How does a protein grip a surface where acidic side chains sit right beside greasy ones? Carboxylates are costly to pull out of water without a polar partner, while hydrophobic patches favor being covered. A largely helical site on an O-methyltransferase from Alphaproteobacteria poses this problem for a nanobody. Every structure and binding outcome here is computed, not measured.

Target sequence: MKRTGEFFAWLVCVLKPNQVVEIGSAFGVSGMYWCAGLSALRAGEFTGFEPNSAWSPYAKSNITAILKDARLIKGTFEENLAEAPDSIDLAFIDAIHTPEFVDTQLNLVLERSHKGTLIVLDDIRFSTEMSDYWLQVRDDARFSAAFEFTRRVGFLEFSG

Starting nanobody: DVQLVESGGGVVQPGGSLRLSCVASGYTLSYLSMGWYRQAPGKEREKVAHILLAGFTNYADSAKGRFTISRDESKNTVYLQMNSLRPEDTAAYYCRALPSPTLEYYWGQGTLVTVSS

Computed backbone of the complex, before any changes:
């Protein structure tokens, strides 16, 4: 996570997103890096979603230690859409690594996205099924660009 | 609000083919996912194949290369073409859908597939 997390923080500093969403915060490790980028900018907001009640208090504690106003929603993204920002600039999808869950979350994110919104998918080679899904989605006409980092993280730029 | 009705099951010899159909009815904006599960006697229900909103397909390893999922959006129907059937494919096959905006899973009643000589 350290090298990937440092890349995430750098990416935030370069892209300067106003609204960052994380789906699947777990203990908040990746969220701390997203929040570190926003804290360095002194701008932008973070909202994370984590349904596991054993994990979400730690995630909240970890991210708010870095970005005071960061929000951690206890629950799934799908069931808590009212808590999501109306316009997302960057979304990190890192919950359950199956095509059905990832694609569902992707489409819900796209409903709240605009031209240039960056969608970040973790663990695109988690399984044969995820690898096959990534090959299909990266070529989808809804995206103006698709990239990979370390063969693990996929990036999709929404064309609007 | 969504109802799913499967058809196309039956008895077939090893090496044969069957095409299952699942007709969806009821109000929805779209289907985020539609797909097939199966349950053999004494076994847990397992995924066979999904077709996703944009038309992406996803297969369990046991189905890949032999089964093809497809969709006819004009008829709100999802198909599972099953080729090169084996006795191990004997199961009840269930259609499952995830419609928008309800975001709740709906199941059909199932259709039986028996592969035997």
């Amino acid at each position: 996570m350290k090298r990937t997390g440092e890349f995430f923080a750098w990416l935030v500093c370069v892209l300067k997103p106003n609204q960052v969403v994380e789906i699947g915060s777990a203990f908040g490790v990746s969220g701390m890096y997203w929040c570190a980028g926003l804290s360095a900018l002194r701008a932008g907001e973070f909202t994370g979603f984590e349904p596991n009640s054993a994990w979400s208090p730690y995630a909240k504690s970890n991210i708010t230690a870095i970005l005071k106003d960061a929000r951690l929603i206890k629950g799934t993204f799908e069931e808590n859409l009212a808590e999501a920002p109306d316009s997302i600039d960057l979304a990190f999808i890192d919950a359950i690594h199956t095509p059905e869950f990832v694609d569902t979350q992707l489409n819900l994110v796209l409903e709240r996205s605009h031209k240039g919104t960056l969608i970040v998918l973790d663990d695109i080679r988690f399984s044969t099924e995820m690898s096959d899904y990534w090959l299909q989605v990266r070529d989808d006409a809804r995206f103006s660009a698709a990239f990979e980092f370390t063969r693990r993280v996929g990036f999709l730029e929404f064309s609007g | 609000d969504v109802q799913l009705v499967e058809s196309g099951g039956g008895v077939v010899q090893p090496g044969g083919s069957l095409r299952l159909s699942c007709v969806a009815s009821g109000y929805t904006l779209s289907y985020l996912s539609m797909g097939w599960y199966r349950q053999a006697p004494g076994k847990e229900r397992e995924k066979v194949a999904h077709i996703l909103l944009a038309g992406f397909t996803n297969y369990a390893d046991s189905a890949k290369g032999r089964f093809t999922i497809s969709r006819d959006e004009s008829k709100n129907t999802v198909y599972l073409q099953m080729n090169s059937l084996r006795p191990e494919d004997t199961a009840a096959y269930y259609c499952r859908a995830l419609p928008s905006p309800t975001l709740e899973y709906y199941w059909g009643q199932g259709t039986l597939v028996t592969v035997s000589s």

Numbering runs sequentially along each chain, and residues belong to the nanobody unless marked as the target's. Each candidate is built on and compared with the baseline, the best design so far.

Q: Does Leu53Val + Ala54Ser + Pro101Trp + Thr102Asn outperform the starting design?

A: Yes, it is predicted to bind better and becomes the baseline. In CDR2, Ala54 only grazes the target, whereas Ser54 hydrogen-bonds to target Asp103, Asn107 and Arg142. Val53 stays against target Asn107 and adds a backbone hydrogen bond to target Asp103. In CDR3, Asn102 now meets target Glu79, which Trp101 skims. The pose also shifts, so no single substitution earns the credit.

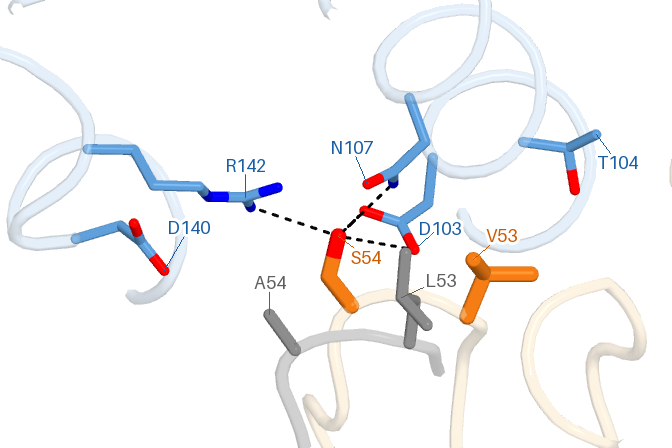
Ala54Ser and Leu53Val, with old side chains gray, new ones orange, and target residues including Asp103, Asn107 and Arg142 blue. Here and below, any dashes link polar atoms that lie close in one sampled model; the description keeps to bonds found in a majority of the models.

Q: If Arg96Asn were made, would binding suffer?

A: No, predicted binding actually improves, and Asn96 is kept. This CDR3 position gives up its salt bridge to target Glu100, but framework Lys47 forms one instead, which may compensate.

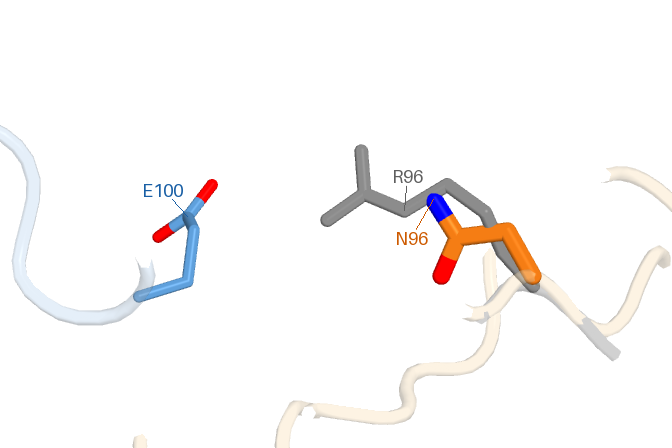
Arg96Asn beside target Glu100.

Q: A basic question, but what does Ser54Met do to affinity?

A: It reduces predicted affinity, so serine stays. Methionine lies against target Asp103, Leu106, Asn107 and Arg142, but hydrogen-bonds only through its backbone. A small hydroxyl probably suits this polar spot better.

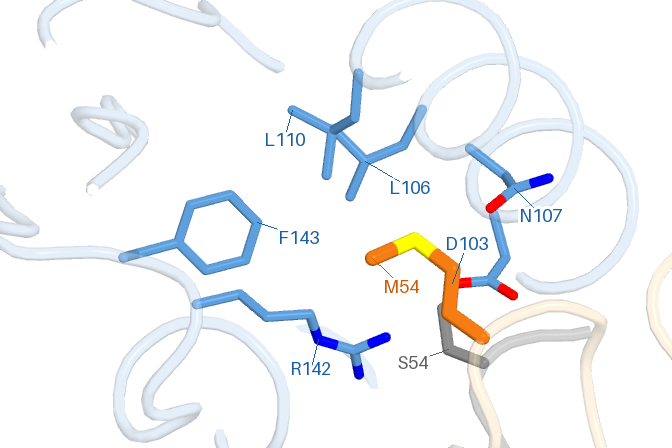
Ser54Met among target Asp103, Leu106, Asn107 and Arg142.

Q: Does Ser100Tyr outperform the baseline?

A: No, it is predicted to bind far worse. Tyrosine presses on target Thr104 and Leu108, which serine only brushes, while Val53, Asn102 and Leu103 lose contacts. The ring may push CDR3 and its neighbors out of place.

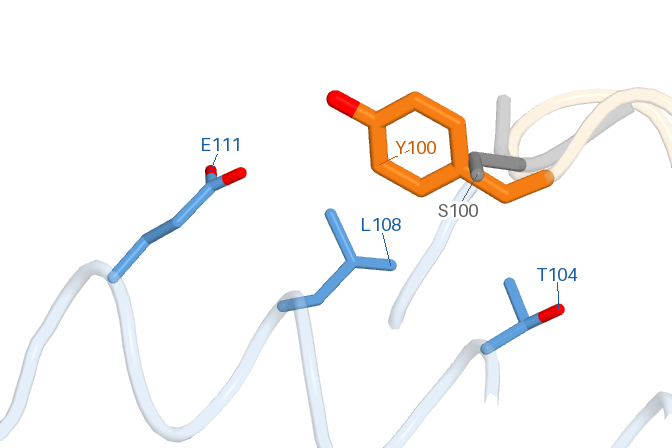
Ser100Tyr near target Thr104, Leu108 and Glu111.

Q: Would binding suffer with Leu52Arg + Ser54Thr + Phe56His + Tyr105Arg?

A: Yes, predicted binding suffers badly, and no reliable pose emerges. In the baseline, Leu52 and Phe56 cover target Tyr133, and Tyr105 touches target Phe101. More polar replacements may suit these aromatic surfaces poorly.

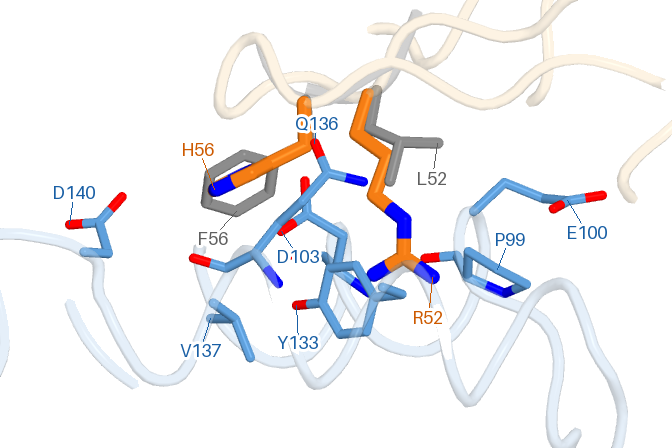
Leu52Arg and Phe56His overlaid on the baseline pose, near target Pro99, Tyr133 and Val137.

Q: What does Val53Gln + Leu98Asn + Asn102Ser + Leu103Ile do to affinity?

A: It sharply reduces computed affinity and leaves the pose uncertain. Both original leucines rest against target Phe101, so disturbed hydrophobic packing is one possible cause.

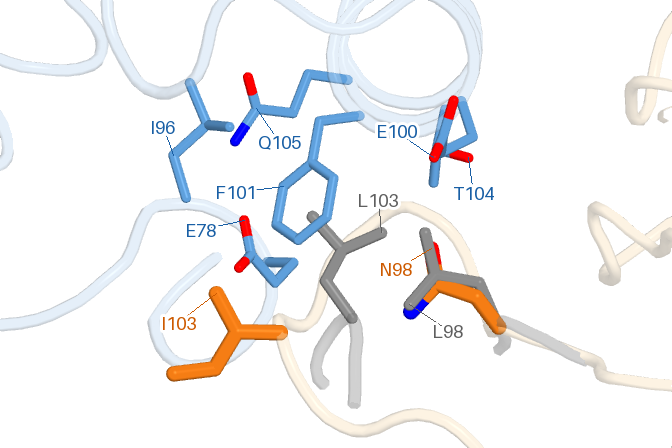
Leu103Ile and Leu98Asn overlaid on the baseline pose, around target Glu100, Phe101 and Thr104.

Q: Does Ser33Ile + Val53Ala + Leu103Met + Tyr105Thr beat the baseline at binding?

A: No, it is predicted to fall far short and cannot be placed reliably. Ser33, in CDR1, sits near target Glu100 and Thr104, where isoleucine may not fit, though the other substitutions could also matter.

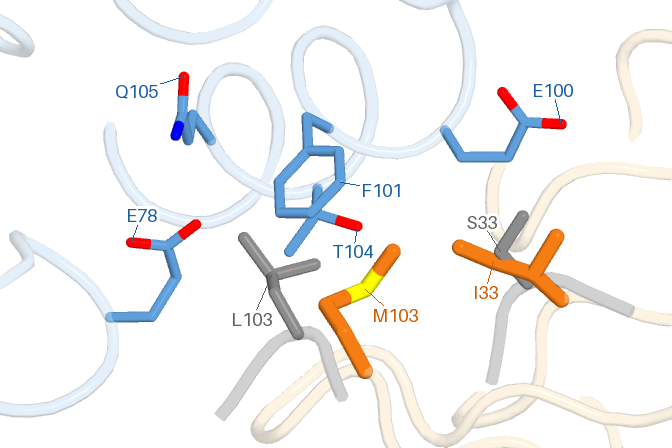
Leu103Met and Ser33Ile with target Glu100, Phe101 and Thr104.

Q: If Asn58Gly were made, would binding suffer?

A: No, modelled binding improves, and Gly58 joins the baseline. This CDR2 position stops touching target Glu129, and Lys47 forms a salt bridge there, perhaps using the vacated room. Ser33 gains packing against target Glu100, while His50 and Tyr105 lose contacts.

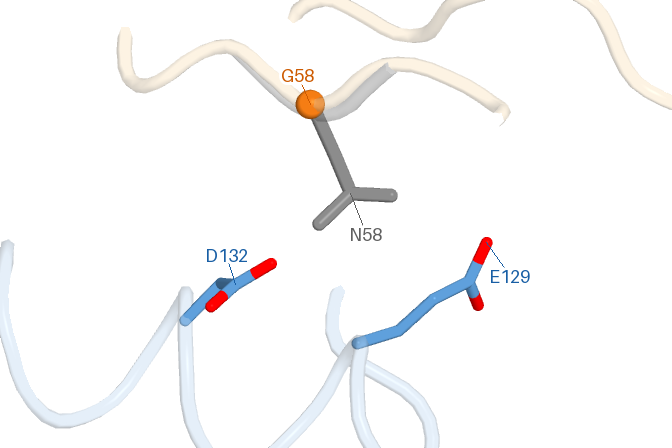
Asn58Gly beside target Glu129 and Asp132.

Q: What does Ser33Tyr do to affinity?

A: It greatly reduces predicted affinity, leaving no dependable pose. Serine lies directly against target Glu100, and there is probably no room for a ring.

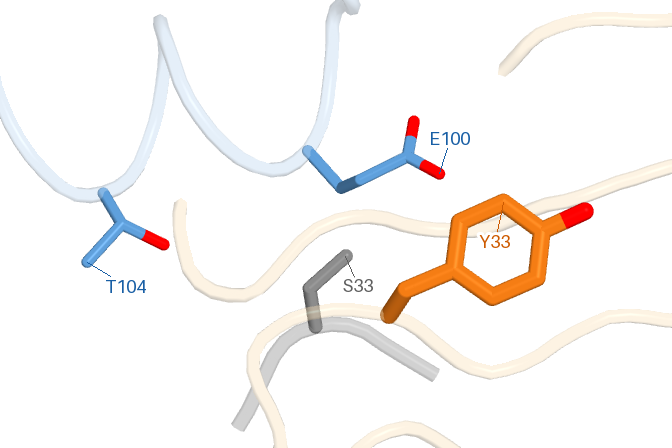
Ser33Tyr with target Glu100 and Thr104.

Q: Does Ser33Asp + Leu52Pro + Ser54Asn + Thr57Ser outperform the baseline?

A: No, computed binding is far worse, with the pose unresolved. Aspartate would put negative charge beside target Glu100, and proline might distort CDR2, where the Thr57 backbone hydrogen-bonds to target Gln136.

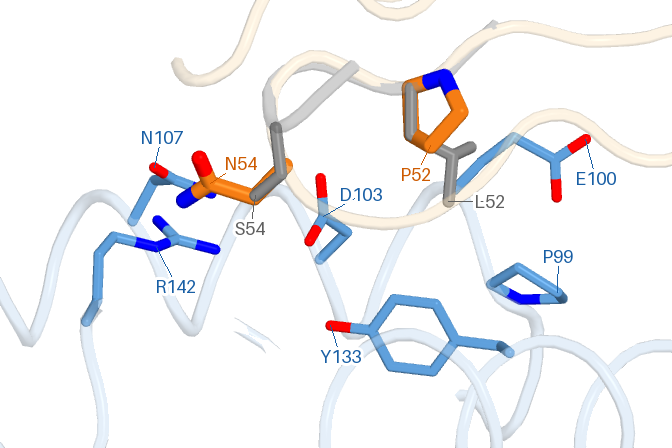
Ser54Asn and Leu52Pro overlaid on the baseline pose, near target Asp103, Asn107 and Tyr133.

Q: Would Phe56Leu make binding suffer?

A: No, predicted binding holds about steady, and the baseline keeps Phe56. Leucine still covers target Tyr133, Gln136 and Val137. It no longer reaches target Asp140, and Ser54 loses its hydrogen bonds to target Asn107 and Arg142, apparently at little net cost.

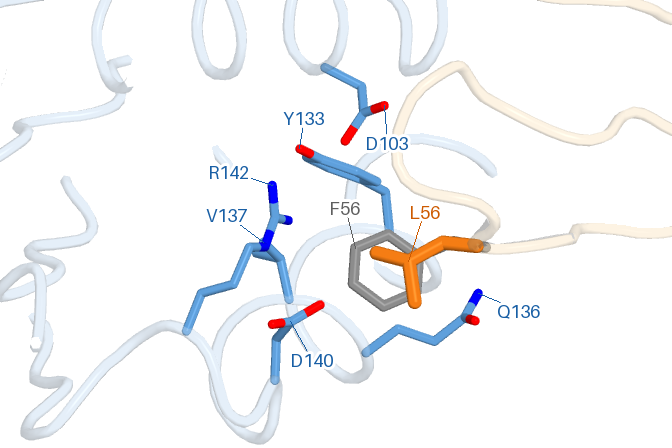
Phe56Leu with target Tyr133, Gln136, Val137 and Asp140.

Q: And what does Phe56Val do to affinity?

A: It cuts predicted affinity steeply. Valine loses what leucine loses, plus the contact with target Val137. That comparison suggests the side chain must be long enough to span this hydrophobic patch.

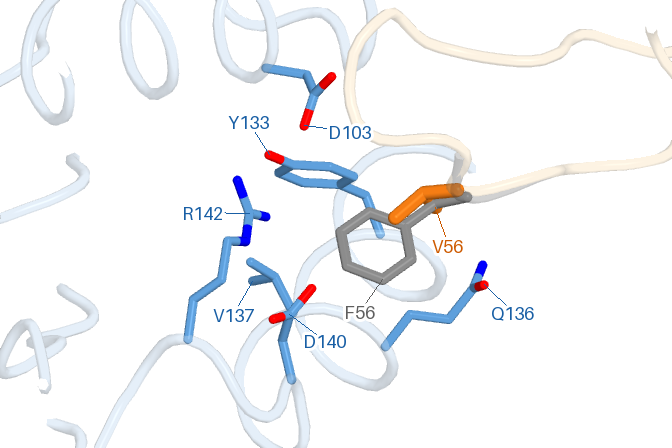
Phe56Val with target Tyr133, Gln136, Val137 and Asp140.

Q: Does Ser54Ile + Phe56Gly + Ser100Arg + Leu103Met outperform the baseline?

A: No, it is predicted to underperform by a wide margin. Arg100 gains a salt bridge to target Glu111, and Met103 keeps leucine's partners. However, positions 53 and 54 lose their hydrogen bonds and Gly56 hardly reaches the target, which likely outweighs the gain.

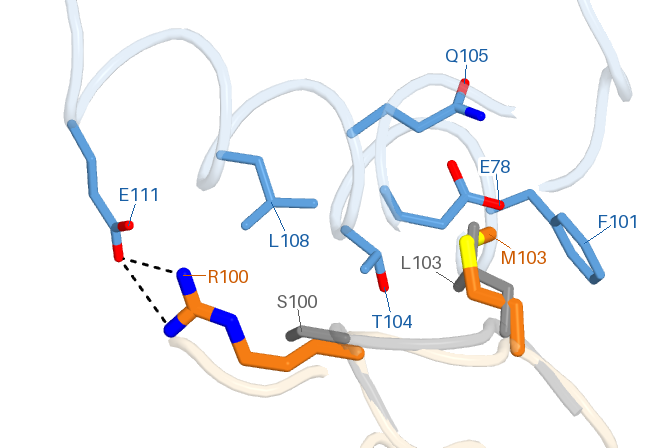
Leu103Met and Ser100Arg near target Phe101, Leu108 and Glu111.

Q: If Ser100Gly were made, would binding suffer?

A: Yes, modelled binding suffers. Both residues merely skim target Glu78, Thr104 and Leu108, so the contacts do not explain it. Glycine may make the loop too flexible.

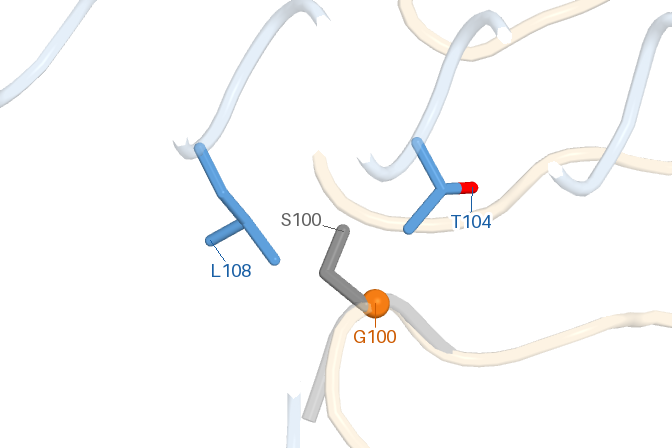
Ser100Gly beside target Thr104 and Leu108.

Q: What does Ser33Asp + Leu98Gln + Leu103Ser + Tyr105Pro do to affinity?

A: It lowers expected affinity drastically, and no trustworthy pose remains. Plausible causes include stripping the leucines from target Phe101 and setting an acid against target Glu100.

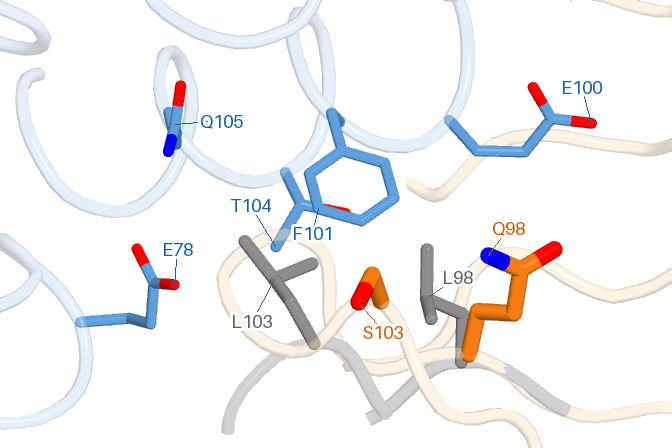
Leu103Ser and Leu98Gln overlaid on the baseline pose, around target Glu100, Phe101 and Gln105.

Q: Does Ser33Leu bind better than the baseline?

A: No, it is predicted to bind far worse, without a settled pose. As with tyrosine, extra bulk probably crowds the spot where serine meets target Glu100.

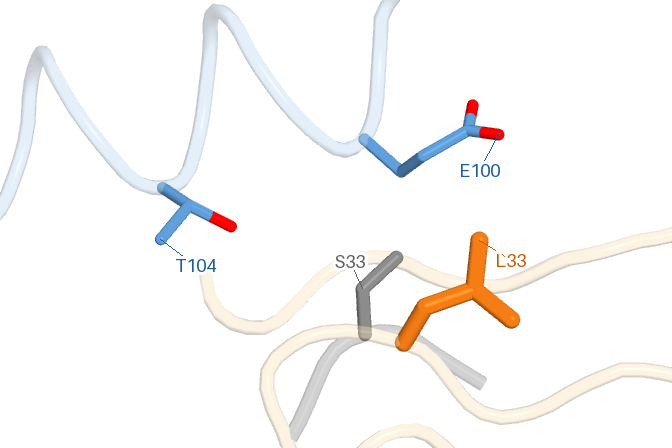
Ser33Leu with target Glu100 and Thr104.

Q: Would binding suffer with Tyr31Arg + Ser33Thr + Leu52Ala + Ser54Glu?

A: Yes, computed binding suffers severely, and the placement is uncertain. Alanine would shrink Leu52's cover of target Pro99 and Tyr133, while Glu54 could repel target Asp103, serine's hydrogen-bond partner.

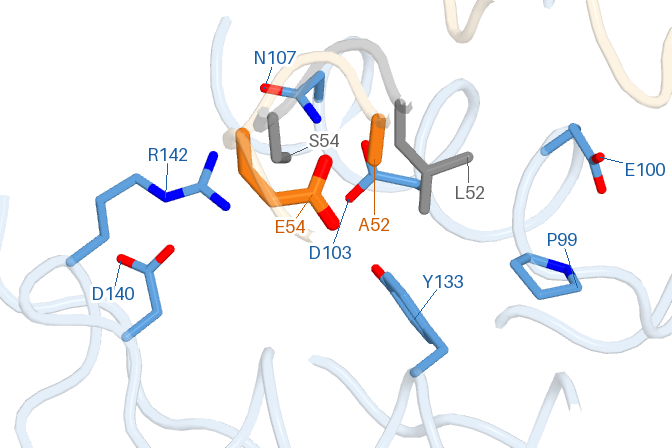
Ser54Glu and Leu52Ala overlaid on the baseline pose, near target Pro99, Asp103 and Tyr133.

Q: Forgive the simple question, but what does Leu103Lys do to affinity?

A: It reduces predicted affinity. Leucine nestles against target Glu78, Phe101, Thr104 and Gln105, whereas lysine only grazes target Thr76, Glu79 and Phe101. Despite the nearby acids, packing seems more valuable here than positive charge.

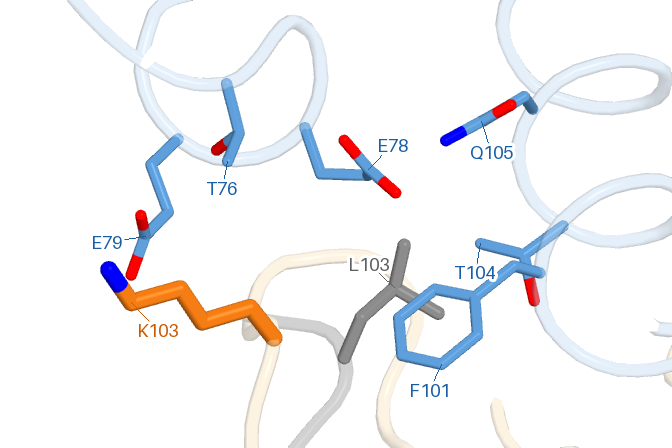
Leu103Lys among target Glu78, Glu79 and Phe101.

The best design overall carries Leu53Val + Ala54Ser + Asn58Gly + Arg96Asn + Pro101Trp + Thr102Asn. It is predicted to bind far better than the starting nanobody, with a confidently modelled interface.

Final sequence: DVQLVESGGGVVQPGGSLRLSCVASGYTLSYLSMGWYRQAPGKEREKVAHILVSGFTGYADSAKGRFTISRDESKNTVYLQMNSLRPEDTAAYYCNALPSWNLEYYWGQGTLVTVSS

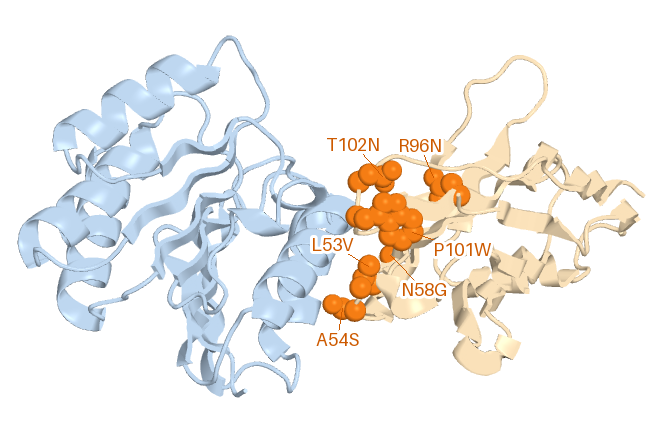
The final complex, with the target pale blue, the nanobody pale orange, and side chains that differ from the start as orange spheres.

So what does this target want? The predictions favor hydrophobic cover for its nonpolar patches: Leu52 on target Pro99 and Tyr133, phenylalanine or leucine at 56 reaching target Val137, and Leu98 and Leu103 around target Phe101. They also favor well-placed polar partners, with Ser54 and the Val53 backbone bonding to target Asp103, and Lys47 bridging target Glu100 and Glu129. Glycine at 58 and asparagine at 96 may help by leaving those acids to the lysine.

Serine is the preferred residue among those tried at 33 and 100. The predictions argue against bulk at either position, glycine at 100, methionine at 54, valine at 56 and lysine at 103. Even on this acidic surface, positive charge seems useful only where it fits.